# A nanobody against the glucose-specific EIIA component

The nanobody covers a patch of the PTS system glucose-specific EIIA component from Succinivibrionaceae where several strands meet neighboring loops and short helices. Leucine, valine and phenylalanine side chains make much of this surface hydrophobic, with histidines and charged residues alongside.

Target sequence: MGFLDKLLGKKAVEPIQIFAPLNGAILERQEIPDPTFSDEVLGPTLCFKPEGDDQTIYAPCDGVISQIFKTAHAVTITSKDKVEILIHVGINTVDLKGQGFEAYVHDDQEVKAGQPLIRFDSKVIADAGLCGYVPFVILNASDYATCQFVTPQPITTKDVVCTLTAKEE

Starting nanobody: EVQLVESGGGLVQAGGSLRLSCAASGSTDGLYGQRWYRQAPGKQRELVASISRSGSTNYVDSVKGRFTISRDNAENTLYLQMNSLKPEDTAVYYCWDMITDDDVSPYWGQGTQVTVSS

In silico complex, binder last:
Amino acid sequence: MGFLDKLLGKKAVEPIQIFAPLNGAILERQEIPDPTFSDEVLGPTLCFKPEGDDQTIYAPCDGVISQIFKTAHAVTITSKDKVEILIHVGINTVDLKGQGFEAYVHDDQEVKAGQPLIRFDSKVIADAGLCGYVPFVILNASDYATCQFVTPQPITTKDVVCTLTAKEE
Amino acid sequence: EVQLVESGGGLVQAGGSLRLSCAASGSTDGLYGQRWYRQAPGKQRELVASISRSGSTNYVDSVKGRFTISRDNAENTLYLQMNSLKPEDTAVYYCWDMITDDDVSPYWGQGTQVTVSS
């Protein structure tokens, strides 16, 4: 085995790490009451349940905001590693027309992991009779060799929840 | 309501080329994860090519080097350039997109037939 082969094999495909976007828990994906998310139509999907008094969505990675939705119920981010992530706060919460949501960011804004993105009001969501679970989608997982989620468990924004490895080229 | 309309399919001899287009109506802002799928008779639908919002492309191995996915954001149109076509490329080709105007919505086109004769 030549030096270049060893160097190329040793040029580690370092795992890409994606952090939890909130403090709370990961639930089974099938608990999302919306087949668009629970059937992974958009891509591999985690279900987050916010817990405690901290009603904030945080950046799961360093990157750039691709789109903050007009009603601030959802956001997409492109990481420095080009991973494209959708975070959707609640189910059918677009119908609240922005009530109970506030964006801290705008389109094309650079962000760092742990930076606040969205404030949401769990009581407003619950009072409207809507589910407050947060689908978390890796939109371009097919660009990567692996995309692995942690199993259902309690989490904080300091926990890695998704690991991806790049394809070899 | 958003509609995806494929065009450019047809009958072509092996070694030939076709260019598929997929035009999205009613939205210009929220195109994410644009993809081409195909479904041959008696087989499951398979991903052929994808282009991410950032422009990163991915292909199934059987088409690498022969097919090129591209996107014209100004025209809101997705393309699949298919060169060196083989009989095994015969299938109905579908575009797929995630539209993010007001909320997140996946859409399928109705499909365009590609038939490659030997």

All structures and outcomes here are computational predictions, not experimental measurements. Residues are numbered sequentially along each chain, not by an antibody scheme. Each design is built on and compared with the baseline, the best design so far.

## 1. D103G

The binder's Asp103, in CDR3, hydrogen-bonds to the target's His73 and His88 and rests against His73 and Val94. Glycine is strongly disfavored by the calculation. It only grazes Val94, the pose shifts, and the binder's Arg35, Ser52 and Arg53 lose hydrogen bonds, suggesting that the aspartate anchors more than its own loop.

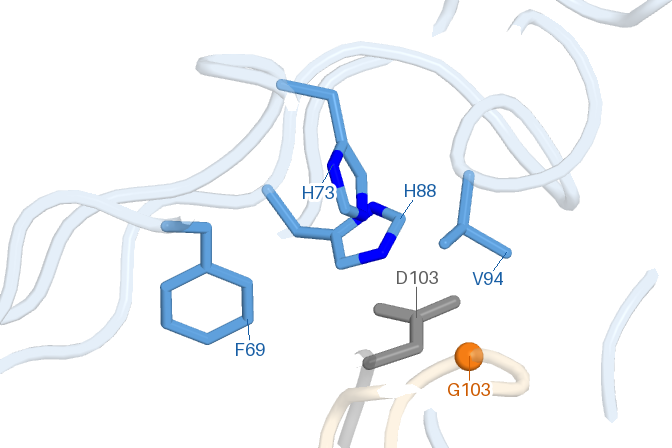
D103G with target Phe69, His73, His88 and Val94; close-ups show the old side chain in gray, the new in orange and target residues in blue. The close-ups each come from a single predicted structure, whose polar contacts are dashed; only those that persist from model to model count as bonds in the text.

## 2. D103S

Serine puts a small hydroxyl in place of the same histidine-bound carboxylate. The calculation again strongly disfavors the replacement. Ser103 merely brushes the target's Phe69, probably being too short to bridge the histidines, and the binder's Tyr32 and Arg35 lose contacts too.

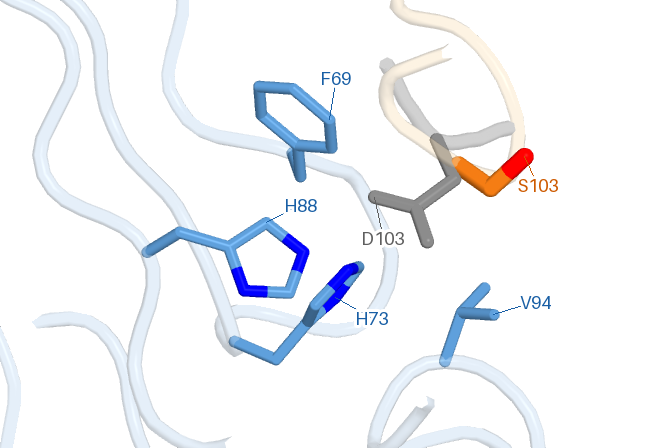
D103S with target Phe69, His73, His88 and Val94.

## 3. S54R

In CDR2, Ser54 hydrogen-bonds to the target's Glu84 through both backbone and side chain. Arginine here is neutral in the calculation, so the baseline stands. It lies against the target's Thr78 and forms a salt bridge with its Asp108, gains that seem to offset the lost bonds to Glu84.

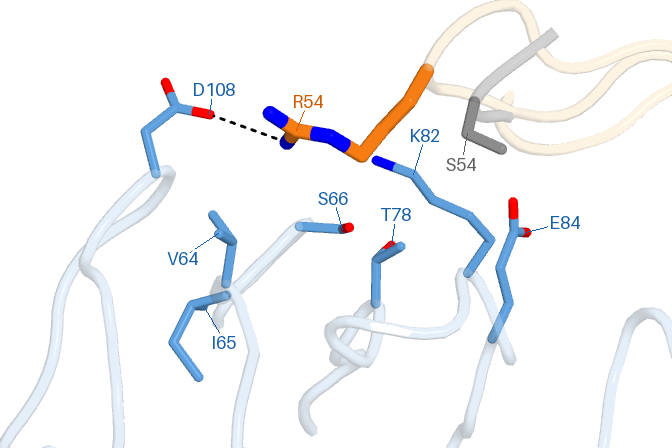
S54R with target residues including Thr78, Glu84 and Asp108.

## 4. S56T

Ser56 of CDR2 makes only glancing contact with the target's Asp143. Threonine is neither favored nor disfavored. It packs against Asp143, while the binder's Tyr32 loses its contact with Ser66 and its hydrogen bond to Thr76, so any local gain may be canceled.

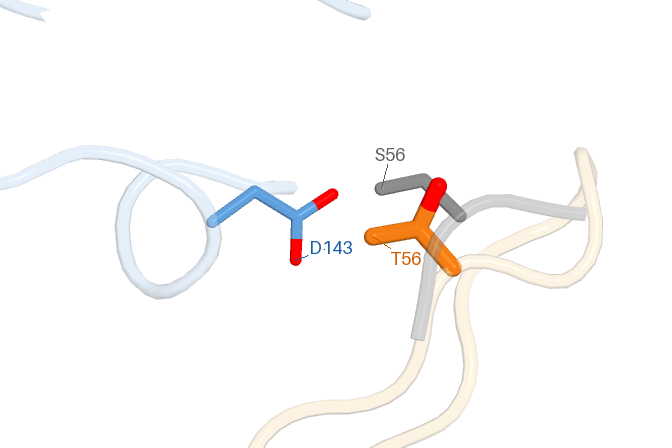
S56T with target Asp143.

## 5. R53P + S56F

The binder's Arg53 leans on the target's Ser66 and bonds to Glu84 through its backbone, while Ser56 skims Asp143. This pair is strongly disfavored by the calculation. Pro53 hardly reaches Glu84, Phe56 finds no stable partner, and the binder's Tyr32 and Arg35 lose hydrogen bonds. Proline lacks a backbone NH and may distort CDR2, but neither replacement is tested alone.

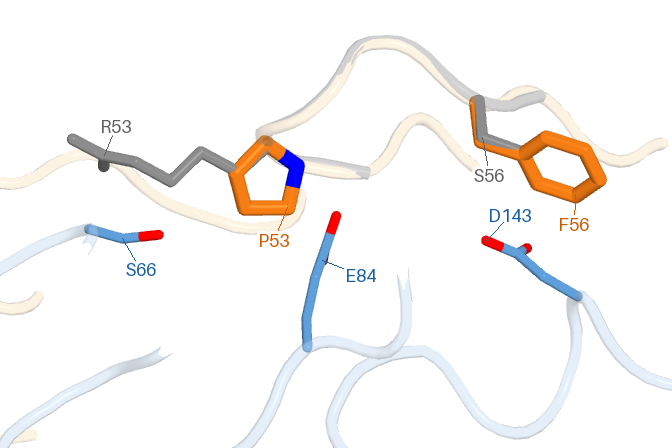
R53P + S56F with target Ser66, Glu84 and Asp143.

## 6. R35F

Arg35, in CDR1, hydrogen-bonds to the backbone of the target's Leu42. With phenylalanine the design is strongly disfavored. No reliable pose emerges, so its contacts cannot be read. A plausible cause is that a rigid ring cannot supply the hydrogen bond that this backbone accepts.

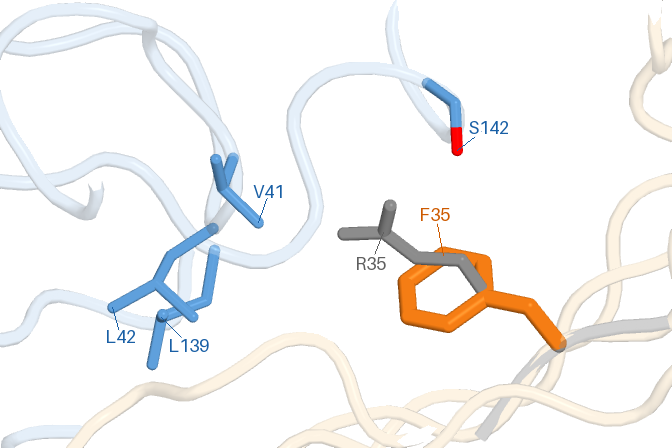
R35F, overlaid on the baseline pose, with target Val41, Leu42, Leu139 and Ser142.

## 7. S52H + M98L + D101R + D103Q

The binder's Ser52 bonds to Glu84, Met98 sits against Leu42 and Leu139, Asp101 grazes Gln67 and Phe69, and Asp103 holds the histidines. The calculation strongly disfavors the combination, and the pose moves. His52 keeps a bond to Glu84, but Leu98 only brushes Leu139, Arg101 has no lasting contact, and Gln103 retains just Val94. Losing the histidine bonds could explain this, though the other replacements may contribute.

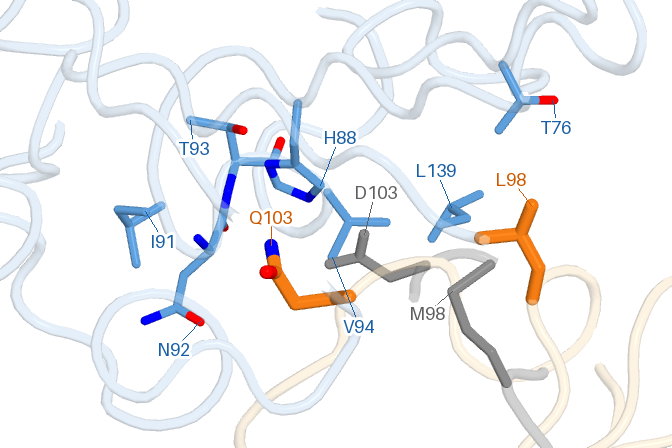
D103Q and M98L with target residues including His88, Val94 and Leu139.

## 8. D103N

Asparagine keeps the shape of the aspartate that bonds to His73 and His88 but removes its charge. It too is strongly disfavored. Asn103 makes only faint contact with the target's Phe69 and Val94. Since even this close mimic loses the histidines, the site probably needs the carboxylate itself, for its charge or its paired acceptor oxygens.

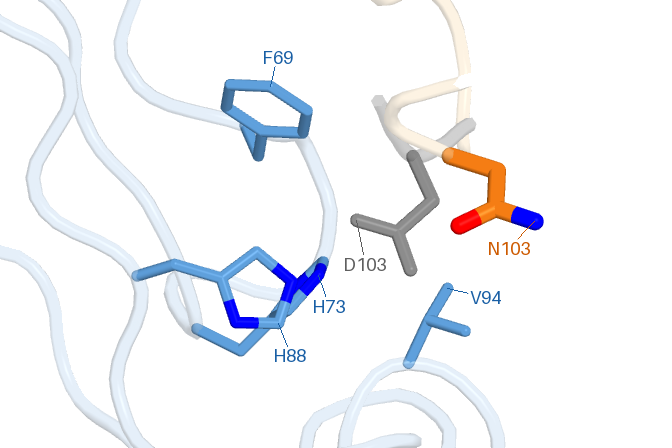
D103N with target Phe69, His73, His88 and Val94.

## 9. T57E + N58S

In CDR2, Thr57 lightly touches the target's Asp143, and Asn58 hydrogen-bonds to Lys167 and the Ser142 backbone. The pair is favored by the calculation and becomes the baseline. Glu57 stays peripheral. Ser58 gives up Lys167 but keeps the backbone bond, and also packs against and bonds to the Ser142 side chain. The binder's Arg35 gains a bond to the Leu139 backbone. A closer fit of the smaller serine is plausible, although its effect is not isolated.

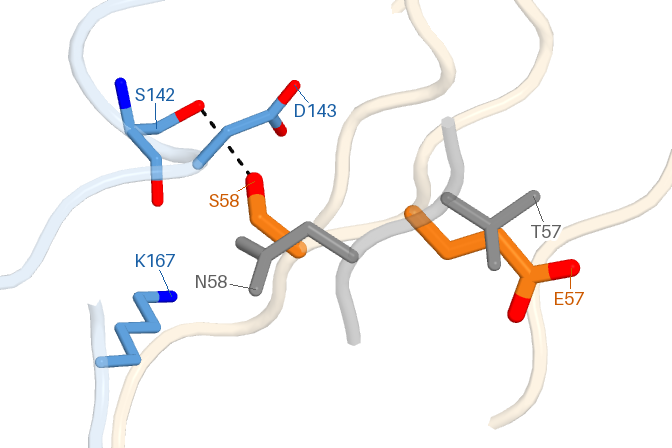
T57E + N58S with target Ser142, Asp143 and Lys167.

## 10. S54R + E57P + S58H + T100S

The binder's Ser54 bonds to Glu84, Glu57 grazes Asp143, Ser58 engages Ser142, and Thr100 bonds to Gln67 while resting on Phe69. Together the replacements are strongly disfavored. Arg54 again reaches the target's Asp108, Pro57 has no steady partner, His58 bonds to Asp143 and the Ser142 backbone, and Ser100 preserves threonine's contacts. The binder's Ser50 and Arg53 lose hydrogen bonds. These contacts do not readily explain so large a drop; strain from proline is one possibility.

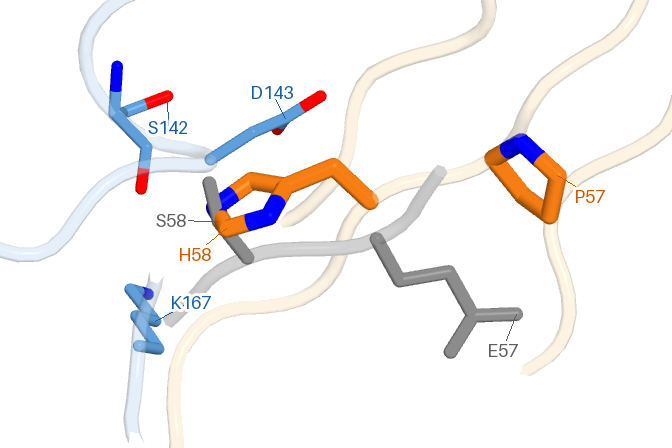
S58H and E57P with target Ser142, Asp143 and Lys167.

## 11. S56D

The binder's Ser56 still only skims Asp143. Aspartate makes no appreciable difference to the calculation and is not kept. It forms a salt bridge with the target's Lys82 but sits near the like-charged Asp143, so attraction and repulsion may balance.

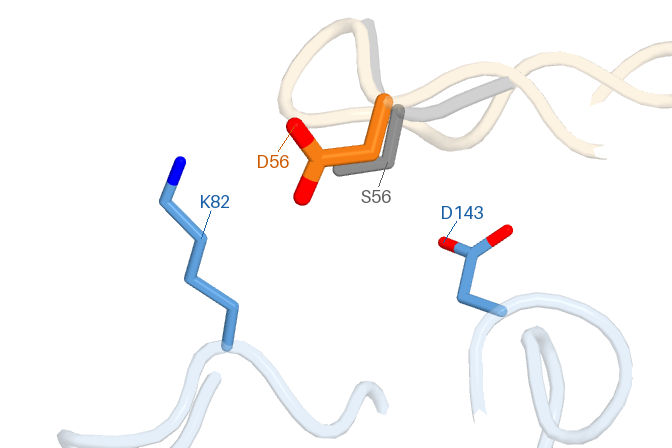
S56D with target Lys82 and Asp143.

## 12. G33R

Gly33, in CDR1, has no consistent contact with the target. The calculation favors arginine, and this design becomes the baseline. Arg33 forms a salt bridge with the target's Glu84, and Ser58 gains a bond to Asp143. The backbones of the binder's Arg53 and Ser54 release Glu84, so a charged partner appears to suit this carboxylate better than those neutral donors.

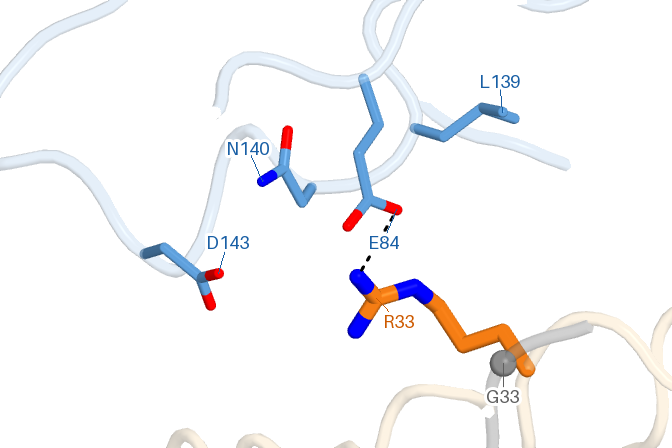
G33R with target Glu84, Leu139, Asn140 and Asp143.

## 13. P106V

Pro106, in CDR3, lies against the target's Thr36, Val41 and Leu42. Valine is neutral in the calculation, and proline stays. Val106 loses Thr36 but keeps Val41 and Leu42, suggesting that another compact hydrophobic side chain can serve.

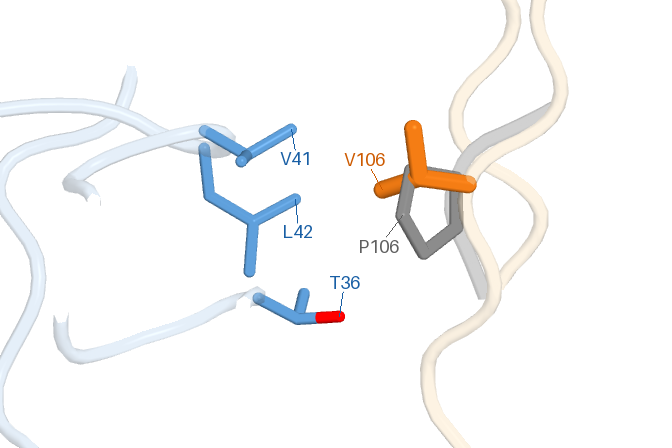
P106V with target Thr36, Val41 and Leu42.

## 14. P106L

Leucine brings a longer side chain to the same patch of Thr36, Val41 and Leu42. It is strongly disfavored by the calculation. Leu106 keeps Thr36 and Val41 but loses Leu42, even as the binder's Tyr37 and Trp108 pick up Val41. Comparison with valine suggests that leucine is too long to seat against Leu42.

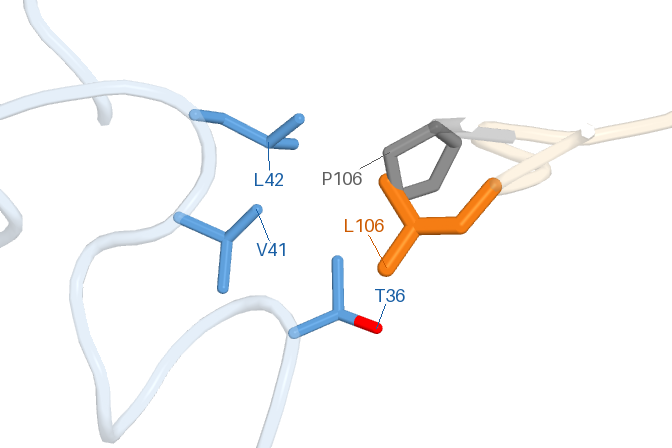
P106L with target Thr36, Val41 and Leu42.

## 15. G30N + S52N + S54F + D102E

In the baseline, the binder's Gly30 and Ser54 have no stable contacts, Ser52 only grazes Glu84, and Asp102 skims Phe69, Thr71, His73 and Val94. This set is favored by the calculation and is carried forward. Asn52 hydrogen-bonds to Glu84, and the binder's Arg53 packs against Ser66 again. Asn30 and Phe54 find no steady partners, and Glu102 remains marginal. The Asn52 bond is the most visible explanation, but no replacement can be credited individually.

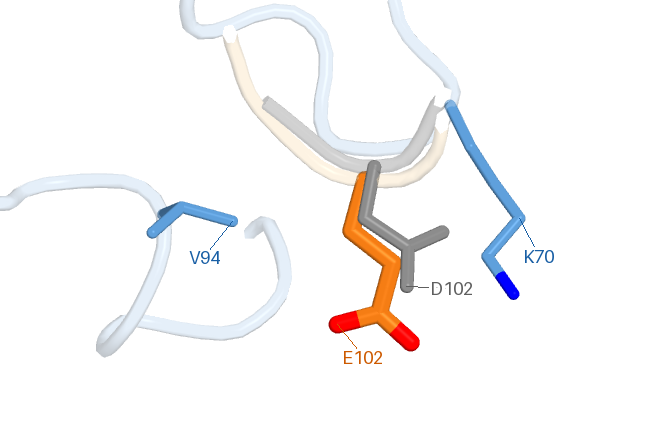
D102E with target Lys70 and Val94.

## The resulting design

Design 15 is the best overall, strongly favored over the start and with a confidently predicted interface. It carries G30N + G33R + S52N + S54F + T57E + N58S + D102E.

Final nanobody: EVQLVESGGGLVQAGGSLRLSCAASGSTDNLYRQRWYRQAPGKQRELVASINRFGSESYVDSVKGRFTISRDNAENTLYLQMNSLKPEDTAVYYCWDMITDEDVSPYWGQGTQVTVSS

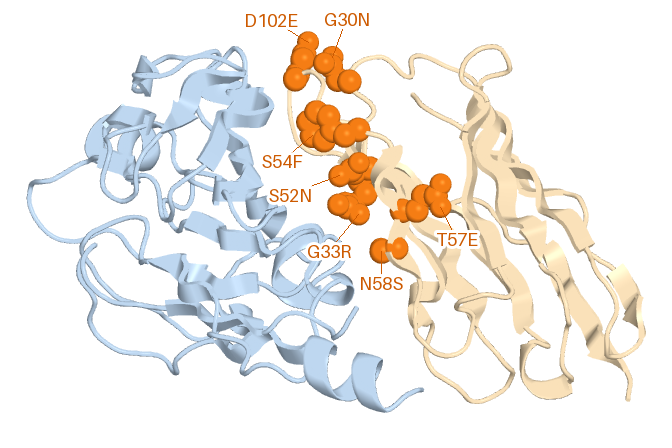
The final complex, with the target in pale blue, the binder in pale orange and side chains that differ from the start as orange spheres.

## What this target wants

The predictions favor aspartate at binder position 103, facing the target's His73 and His88, and arginine at 35, which in the final model bonds to the backbones of Val41, Leu42 and Leu139. The binder's Trp96, Met98, Val104 and Pro106 cover the hydrophobic surface around Leu42, with a compact side chain preferred at 106. Tyr32 against the target's Thr76 and Thr100 against its Gln67 and Phe69 also persist, though neither is tested alone.

In the models, the target's Glu84 is best served by arginine at binder position 33. Asparagine at 52, also bonding to Glu84, and serine at 58, near Ser142 and Asp143, belong to favored combinations. Positions 54 and 56 tolerate some variation, with no gain from the single replacements tried.

The predictions argue against removing the carboxylate at 103, and against phenylalanine at 35 and leucine at 106. Proline at 53 or 57 also deserves caution, although each appears only alongside other replacements.